# Side-chain replacements in a minibinder against a C-glycoside deglycosidase beta subunit domain

The starting design was a 75-residue minibinder that laid two helices across several loops and a strand of its target, a C-glycoside deglycosidase beta subunit domain-containing protein from an unclassified Microbacterium. All structures and binding outcomes described here were predictions, with no experimental measurements behind them.

Target sequence: MARVLMLEGALGSAPEGYLLRISLPWIRSMPLSCVTGLRVQIDAEPEERLTIDIDGRTVTPSDLARSDKWWFLQDHLQLRGHRRLRPGAHTVTASFQLVVPYLNGHDGGPLTVPFRDDRTLELDCPAPVPSASLPVA

Starting binder sequence: SRYAEQAKELFLEMKREYDASSPEEKKEVARMMGNVASAFAKKASKKEKREKAAFFRENFSGELGRFLLRKLLNN

Computed backbone of the complex, before any changes:
Amino acid sequence: MARVLMLEGALGSAPEGYLLRISLPWIRSMPLSCVTGLRVQIDAEPEERLTIDIDGRTVTPSDLARSDKWWFLQDHLQLRGHRRLRPGAHTVTASFQLVVPYLNGHDGGPLTVPFRDDRTLELDCPAPVPSASLPVA
Amino acid sequence: SRYAEQAKELFLEMKREYDASSPEEKKEVARMMGNVASAFAKKASKKEKREKAAFFRENFSGELGRFLLRKLLNN
Repeated sequence: MARVLMLEGALGSAPEGYLLRISLPWIRSMPLSCVTGLRVQIDAEPEERLTIDIDGRTVTPSDLARSDKWWFLQDHLQLRGHRRLRPGAHTVTASFQLVVPYLNGHDGGPLTVPFRDDRTLELDCPAPVPSASLPVA
Repeated sequence: SRYAEQAKELFLEMKREYDASSPEEKKEVARMMGNVASAFAKKASKKEKREKAAFFRENFSGELGRFLLRKLLNN
């Protein structure tokens, strides 16, 4: 099982933008409400209209705080950006903080763990399926 | 303290995942552990850091142990 946020095939094209598939780099599945500060940059340009696909609906990163859904270890989140990308390689940065609600710090607030991945990814790279829960053939 | 005990349990769980991981995956589990150690250090008292350092010395060896101590104590 990959323990990275982005695999080789994470970056895909879409009619009016791009898709980015990210995997949870944690030891167990976590509620989506524990995911904060989700950000994406492509070629050093921040994605200002980032959205996430959840159960056939598209939500914003701020909507995650109110979600009752989970990010499972075997699955990915599909993120959407709203600018077309040229074919070829792009530099991609994805980052977020994971709230770990069962660990409260000395100040009484929960532990917050930052995650960041910086990769050069080929748009529409034909790469292996990132999780066993995705259909193959 | 309760914070220190809950953090021990998390690190022991991550250690089990590290030990069970392929050589390729071990790098990423270590990165995860380092991120947690750094996050713990930002909220921990000096006493809690000393206790966690002793815990790391007792339970983690080699490069992983040295890496975790660096993440905990690096200022």

On binder helix 1, Tyr3 lay against the target's Asn104 and Gly105, Leu10 against Trp26 and Leu103, and Met14 against Ile27. Glu13 and Glu17 formed salt bridges with the target's Arg28 and Arg3, respectively. On helix 2, Glu28 rested on target Arg3 and Val4, while Met32, Val36 and Ala39 covered a hydrophobic surface formed by Trp26, Ile27, Leu111 and Val113. Asn35 hydrogen-bonded to the target backbone at Pro114, and Lys43 paired with the target's Asp107.

Each mutant was made from, and compared with, the best design up to that point, termed the reference.

## 1. Phenylalanine 40 to histidine

Changing phenylalanine 40 to histidine in helix 2 was predicted to impair binding severely. Phe40 had only grazed the target's Leu111, and the mutant could not be placed reliably. So marginal a contact did not explain the loss, although the hydrophobic ring may have supported the binder's own fold.

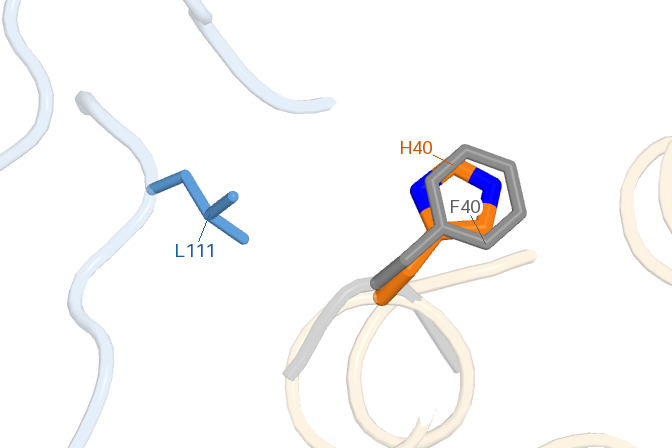
Phenylalanine 40 (gray) to histidine (orange) near target Leu111 (blue), with the mutant laid onto the earlier design's pose. Here and below, any dashes link polar atoms that lie close in one sampled model; only those that persist from model to model count as bonds in the text.

## 2. Glutamate 13 to leucine

The mutant with glutamate 13 changed to leucine came out far behind in the prediction. Leucine preserved this helix 1 position's contact with target Ile27 but could not form the salt bridge to Arg28, suggesting that hydrophobic packing was a poor substitute for the charge pair.

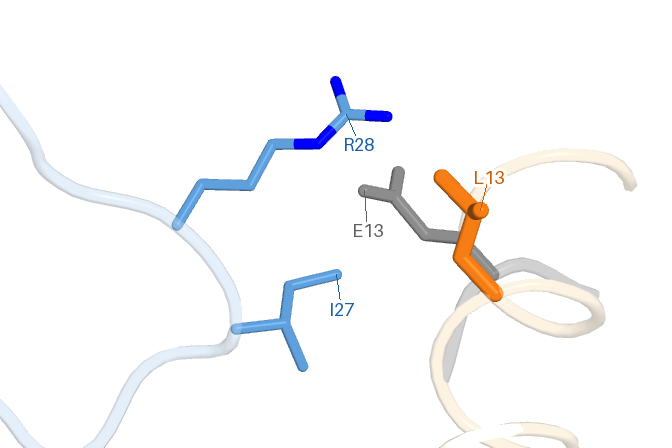
Glutamate 13 to leucine, with target Ile27 and Arg28.

## 3. Glutamate 25 to tryptophan

On changing glutamate 25 to tryptophan in helix 2, the modelled interface deteriorated sharply. The glutamate had made only glancing contact with the target's Met1 and Ala2, and no dependable pose emerged for the mutant. A bulky indole may have been hard to accommodate beside the target's amino terminus.

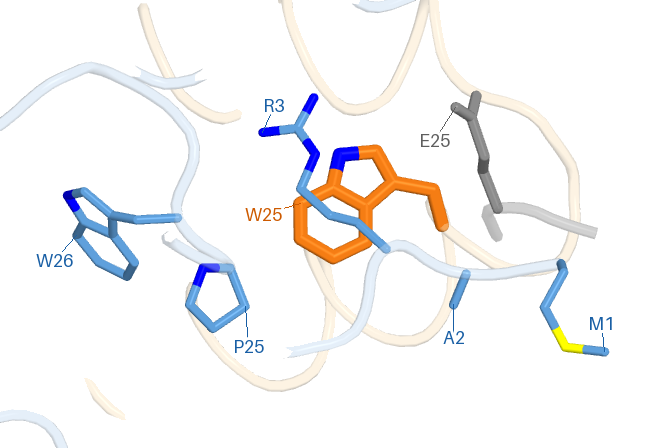
Glutamate 25 to tryptophan, with target Met1, Ala2, Arg3, Pro25 and Trp26.

## 4. Tyrosine 3 to phenylalanine

Changing tyrosine 3 to phenylalanine in helix 1 was predicted to improve binding, and this mutant became the reference. The ring stayed against target Asn104 and Gly105 and now reached Leu103, while binder Lys43 gained a hydrogen bond to the target backbone at Gly109. Without its hydroxyl, the ring plausibly settled more easily beside the nonpolar leucine.

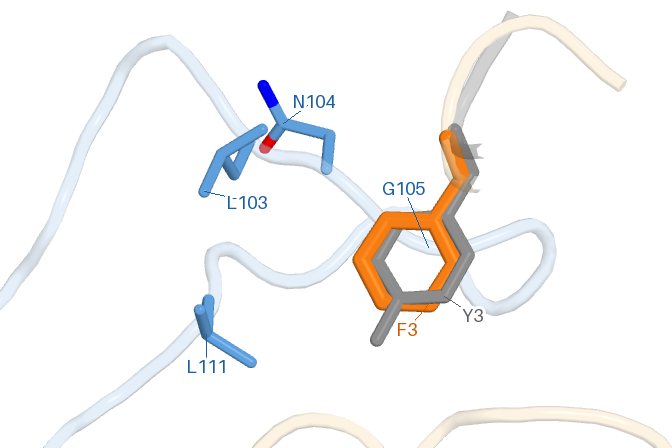
Tyrosine 3 to phenylalanine, with target Leu103, Asn104, Gly105 and Leu111.

## 5. Glutamate 28 to glutamine

Converting glutamate 28 to glutamine left the prediction essentially unchanged, and the replacement was not kept. Both side chains lay against target Arg3 and Val4. Despite the nearby arginine, the negative charge at this helix 2 position appeared to contribute little.

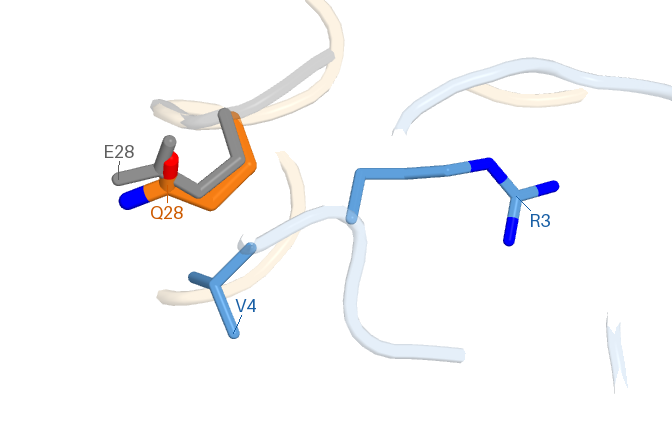
Glutamate 28 to glutamine, with target Arg3 and Val4.

## 6. Phenylalanine 3 to alanine

With phenylalanine 3 shortened to alanine, the binder underperformed in silico. The methyl group still met target Asn104 but no longer reached Leu103 or Gly105. In helix 2, Ala39 lost target Leu111 and Lys43 lost its bond to Gly109. New helix 1 contacts with target Tyr102 and Leu103 apparently failed to compensate for the missing ring.

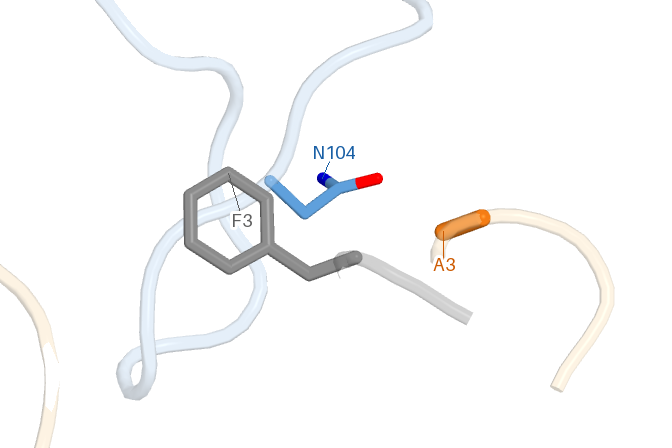
Phenylalanine 3 to alanine near target Asn104, with the old binder laid onto the new pose.

## 7. Lysine 43 to glutamine

Changing lysine 43 to glutamine in helix 2 was predicted to boost binding, so Gln43 joined Phe3 in the reference. Lysine had touched target Leu111 and bonded to the Gly109 backbone. Glutamine kept the Leu111 contact, bonded instead to the backbone of Pro110 and Thr112, and made a main-chain hydrogen bond with the backbone of His106. Binder Leu10 also gained contact with target Leu103. Either the new bonds or the removal of the long, charged lysine could have accounted for the gain.

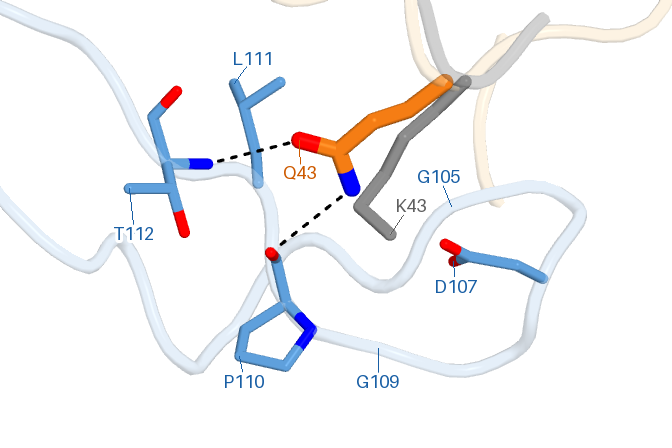
Lysine 43 to glutamine, with target Gly105, Asp107, Gly109, Pro110, Leu111 and Thr112.

## 8. Serine 45 to threonine

The serine 45 to threonine mutant came out level in the prediction and was set aside. Either residue, in the loop following helix 2, rested against the target's His106, and the added methyl group found no new partner.

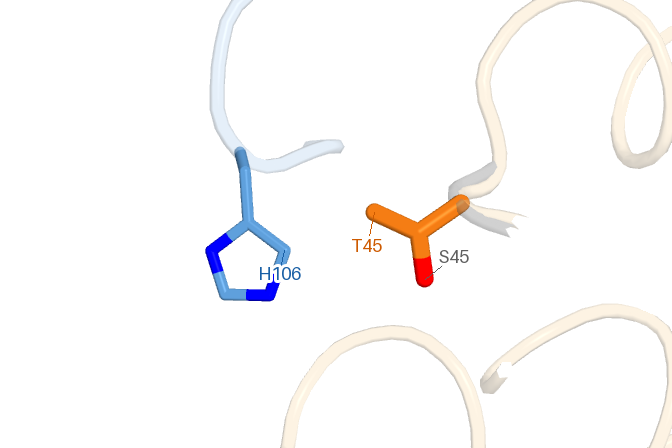
Serine 45 to threonine, beside target His106.

## 9. Glutamate 28 to glutamine alongside Gln43

Changing glutamate 28 to glutamine, now in the reference containing Gln43, again made no appreciable difference in silico and was not retained. Packing against target Arg3 and Val4 persisted, although binder Ala39 lost contact with target Leu111. The charge thus seemed dispensable in both backgrounds.

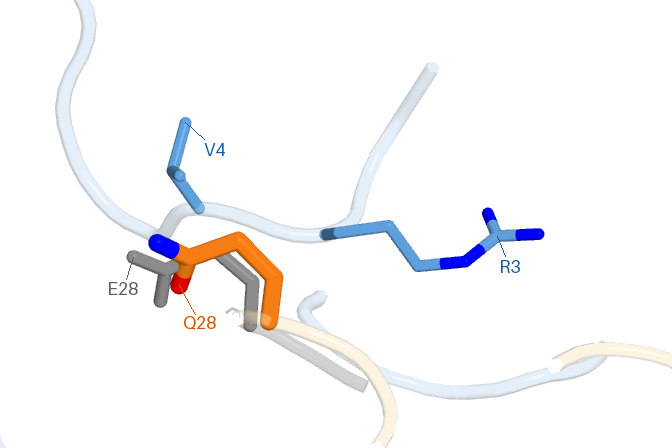
Glutamate 28 to glutamine, beside Arg3 and Val4 of the target.

## 10. Glutamine 43 to leucine

When glutamine 43 was changed to leucine, predicted binding held steady and the reference stood. Leucine lay against target Gly105 and Leu111 without the hydrogen bonds to His106, Pro110 and Thr112, and binder Phe3 lost target Leu111. Nonpolar packing may have compensated, or those bonds may have mattered less than the absence of lysine.

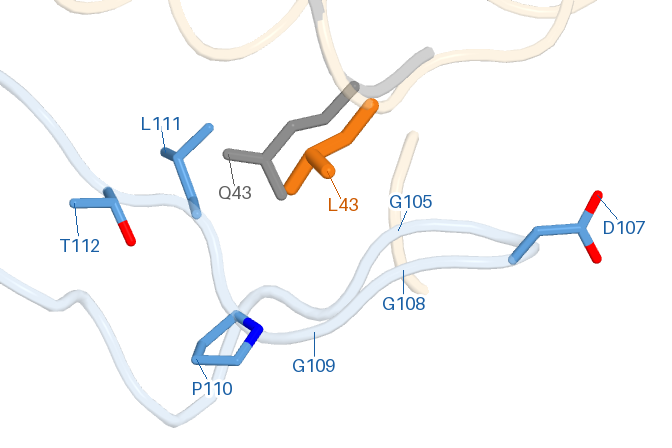
Glutamine 43 to leucine, with target Gly105 and the stretch from Asp107 to Thr112.

## 11. Glutamine 6 to tyrosine

Changing glutamine 6 to tyrosine in helix 1 was predicted to diminish binding greatly. Glutamine had hydrogen-bonded to the target backbone at Tyr102 while touching Leu103. Tyrosine contacted both residues but gave up the bond, and binder Ala39 parted from target Leu111. The larger ring probably disturbed a fit that suited a slender amide.

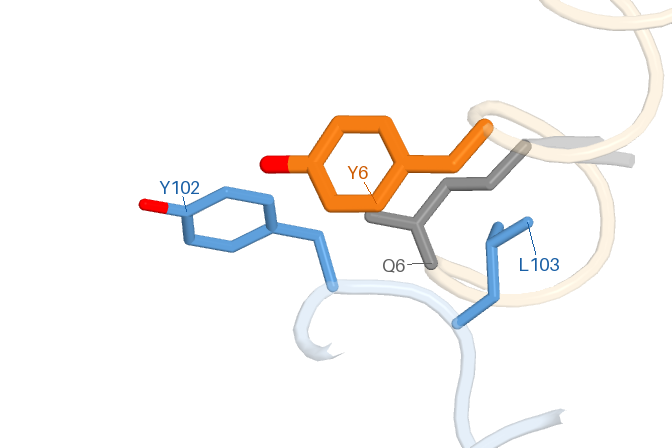
Glutamine 6 to tyrosine, with target Tyr102 and Leu103.

## 12. Phenylalanine 3 to isoleucine

The phenylalanine 3 to isoleucine mutant underperformed in silico by a wide margin. Isoleucine retained target Leu103 and Asn104 but missed Gly105 and Leu111, which the ring reached in this reference. Binder Gln43 also lost its bond to target Pro110. Hydrophobicity alone seemed insufficient, perhaps because a branched chain could not span the same surface as a flat ring.

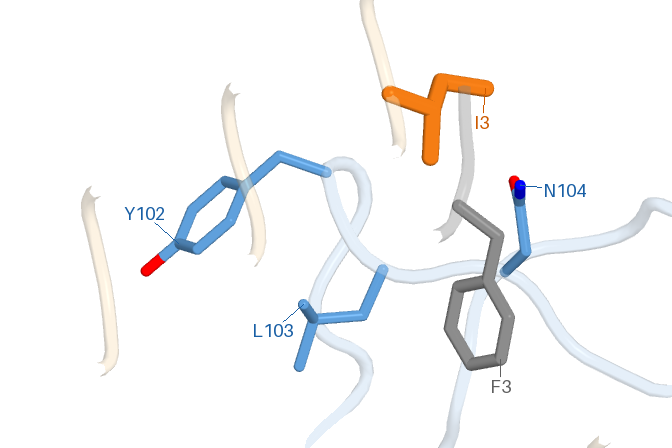
Phenylalanine 3 to isoleucine near target Tyr102, Leu103 and Asn104, with the old binder laid onto the new pose.

## 13. Glutamine 6 to asparagine

With glutamine 6 changed to asparagine, the design came out behind in the prediction. The shorter amide kept both the backbone bond to target Tyr102 and the contact with Leu103, so its own interactions did not explain the decline. Elsewhere, binder Phe3 lost target Leu111 and binder Glu17 gained packing against target Arg3, hinting at a small shift in how helix 1 sat.

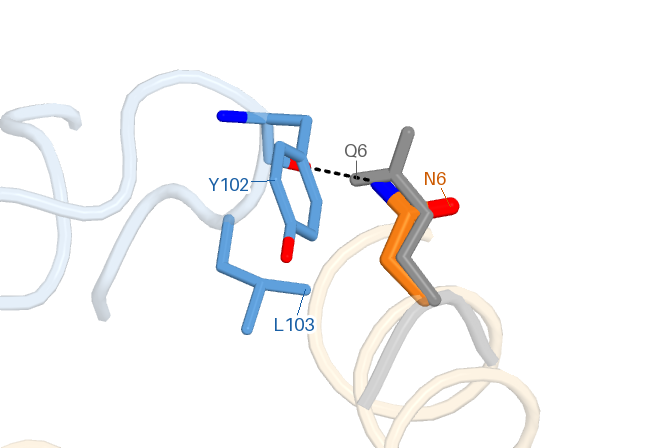
Glutamine 6 to asparagine, with target Tyr102 and Leu103.

## 14. Glutamine 43 to glycine

Reducing glutamine 43 to glycine had little effect on predicted binding, and glutamine was kept. Glycine bonded to target His106 through its main chain. Binder Phe40 picked up target Leu103 and Leu111, whereas Phe3 lost both and Leu10 lost Leu103. Since leucine and glycine each matched glutamine, the earlier gain at this position most plausibly came from removing lysine.

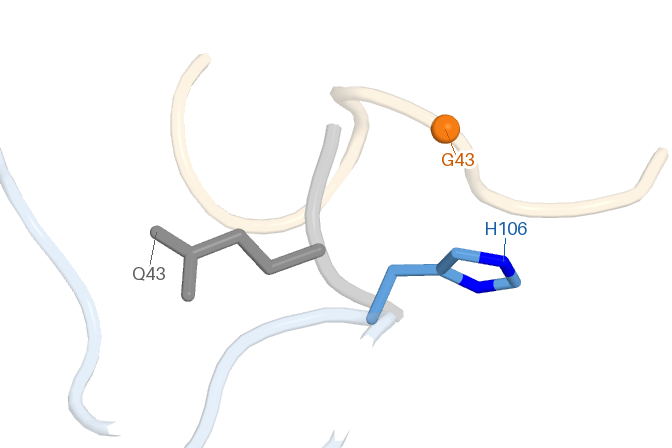
Glutamine 43 to glycine near target His106, with the old binder laid onto the new pose.

## 15. Alanine 39 to tyrosine

Enlarging alanine 39 to tyrosine in helix 2 was predicted to impair binding severely. Alanine had fitted against the target's Leu111 and Val113, where there was probably no room for an aromatic ring. The mutant's placement was too uncertain for new contacts to be assigned.

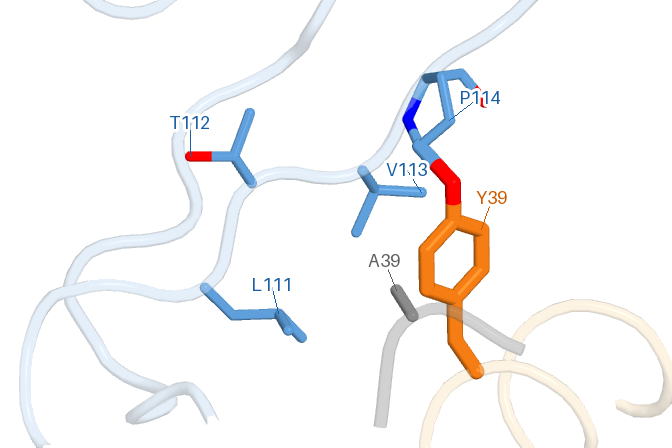
Alanine 39 to tyrosine, with target Leu111, Thr112, Val113 and Pro114.

## 16. Phenylalanine 3 to glutamine

After phenylalanine 3 was changed to glutamine, the modelled interface deteriorated markedly. Glutamine touched and hydrogen-bonded to target Asn104 but gave up Leu103, Gly105 and Leu111, and binder Gln43 lost its bond to target Pro110. Neither the new bond nor added packing elsewhere, including binder Glu48 against target His106, appeared to make up for the ring's broad coverage.

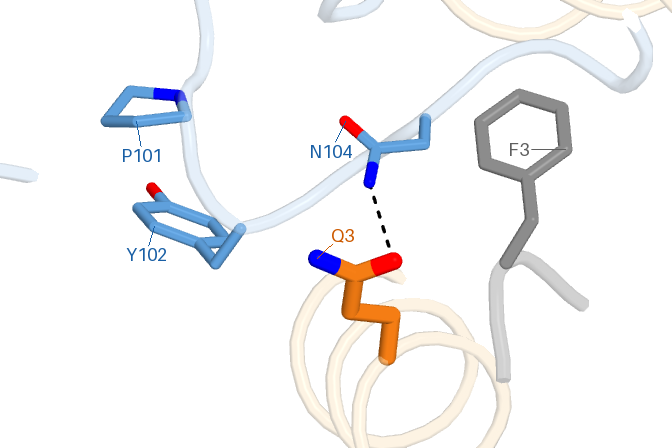
Phenylalanine 3 to glutamine near target Pro101, Tyr102 and Asn104, with the old binder laid onto the new pose.

## 17. Serine 45 to methionine

The serine 45 to methionine mutant performed much like the reference in silico and was not adopted. The longer side chain still contacted only target His106. Together with the threonine result, this suggested a loop position fairly indifferent to size and polarity.

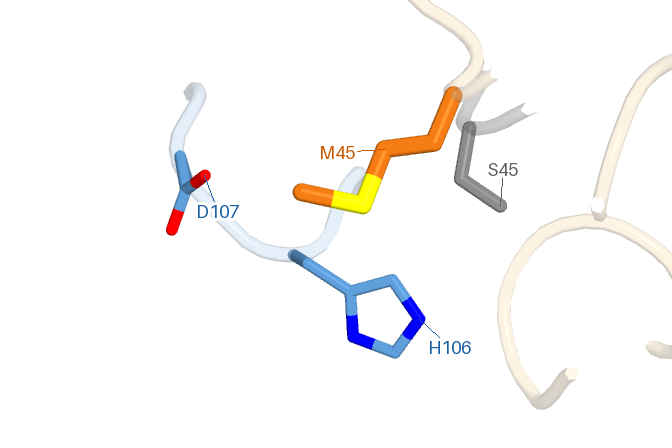
Serine 45 to methionine, with target His106 and Asp107.

## 18. Glutamate 25 to glutamine

Changing glutamate 25 to glutamine was neutral in the prediction, leaving the reference in place. In this background, glutamate touched target Met1 and Ala2 and hydrogen-bonded to their backbone, whereas glutamine merely rested on Met1. The charge and bonds therefore seemed expendable, pointing to bulk as the likelier problem with tryptophan.

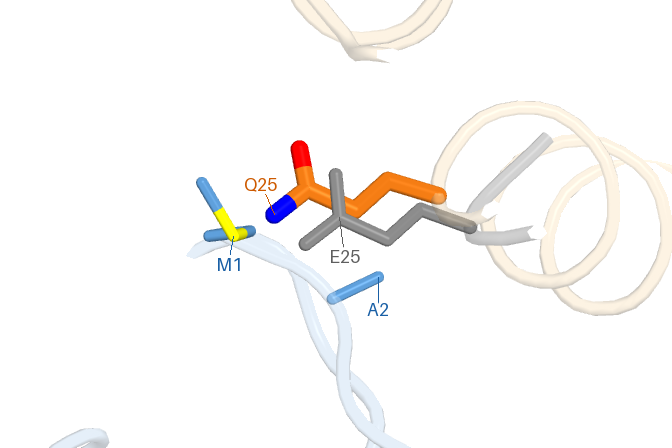
Glutamate 25 to glutamine, with target Met1 and Ala2.

## 19. Alanine 39 to methionine

The alanine 39 to methionine mutant came out far behind in the prediction. Methionine met target Pro114 in place of Leu111 and Val113. Binder Gln43 lost its bonds to target Pro110 and Thr112, although binder Glu48 gained one to His106. As with tyrosine, extra volume seemed to prevent helix 2 from seating closely, even when the side chain was flexible.

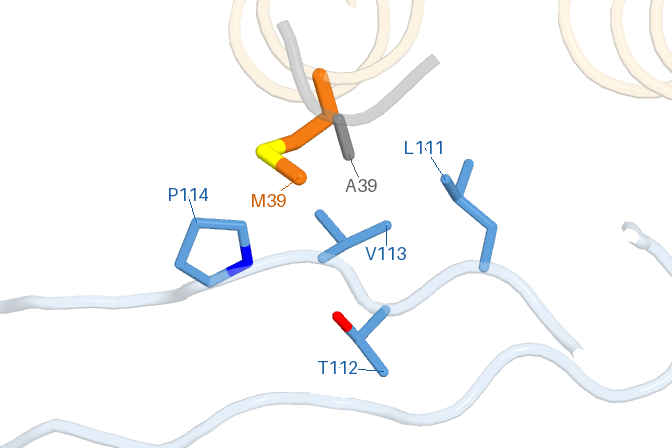
Alanine 39 to methionine, with target Leu111, Thr112, Val113 and Pro114.

## The resulting design and the target's preferences

The best design overall was mutant 7, which combined tyrosine 3 to phenylalanine with lysine 43 to glutamine. It outperformed the starting design in silico, and its interface was modelled with confidence.

Final binder sequence: SRFAEQAKELFLEMKREYDASSPEEKKEVARMMGNVASAFAKQASKKEKREKAAFFRENFSGELGRFLLRKLLNN

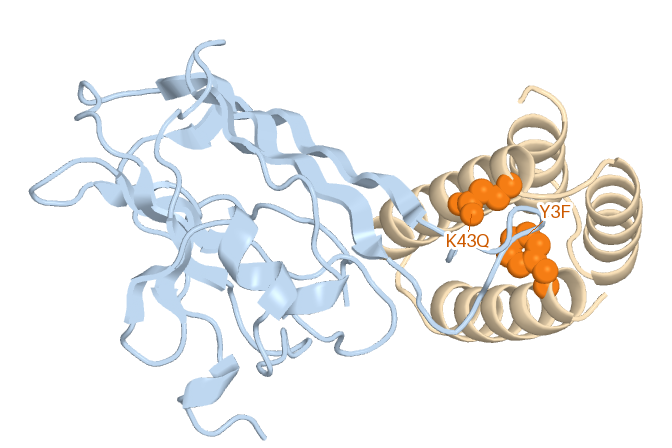
The final complex, with the target in pale blue, the binder in pale orange and the replaced side chains, Phe3 and Gln43, as orange spheres.

On helix 1, the predictions favored phenylalanine at position 3, spanning target Leu103, Asn104, Gly105 and Leu111, over tyrosine or any smaller residue tried. They also favored glutamine at position 6, bonding to the target's Tyr102 backbone, and glutamate at position 13, paired with Arg28. Binder Leu10, Met14, Met32 and Val36 covered the target's hydrophobic patch around Trp26 and Ile27, with polar support from Glu17 and Asn35, but none of these was varied, so their importance was inferred from the model alone.

On helix 2, the predictions favored a small alanine at position 39, close against target Leu111 and Val113, and phenylalanine over histidine at position 40. Position 43 accepted glutamine, leucine or glycine, positions 25 and 28 tolerated a neutral amide, and loop position 45 was permissive. The changes to avoid for predicted binding were bulky side chains at positions 6, 25 and 39, lysine at position 43, and loss of either the ring at position 3 or the salt bridge at position 13.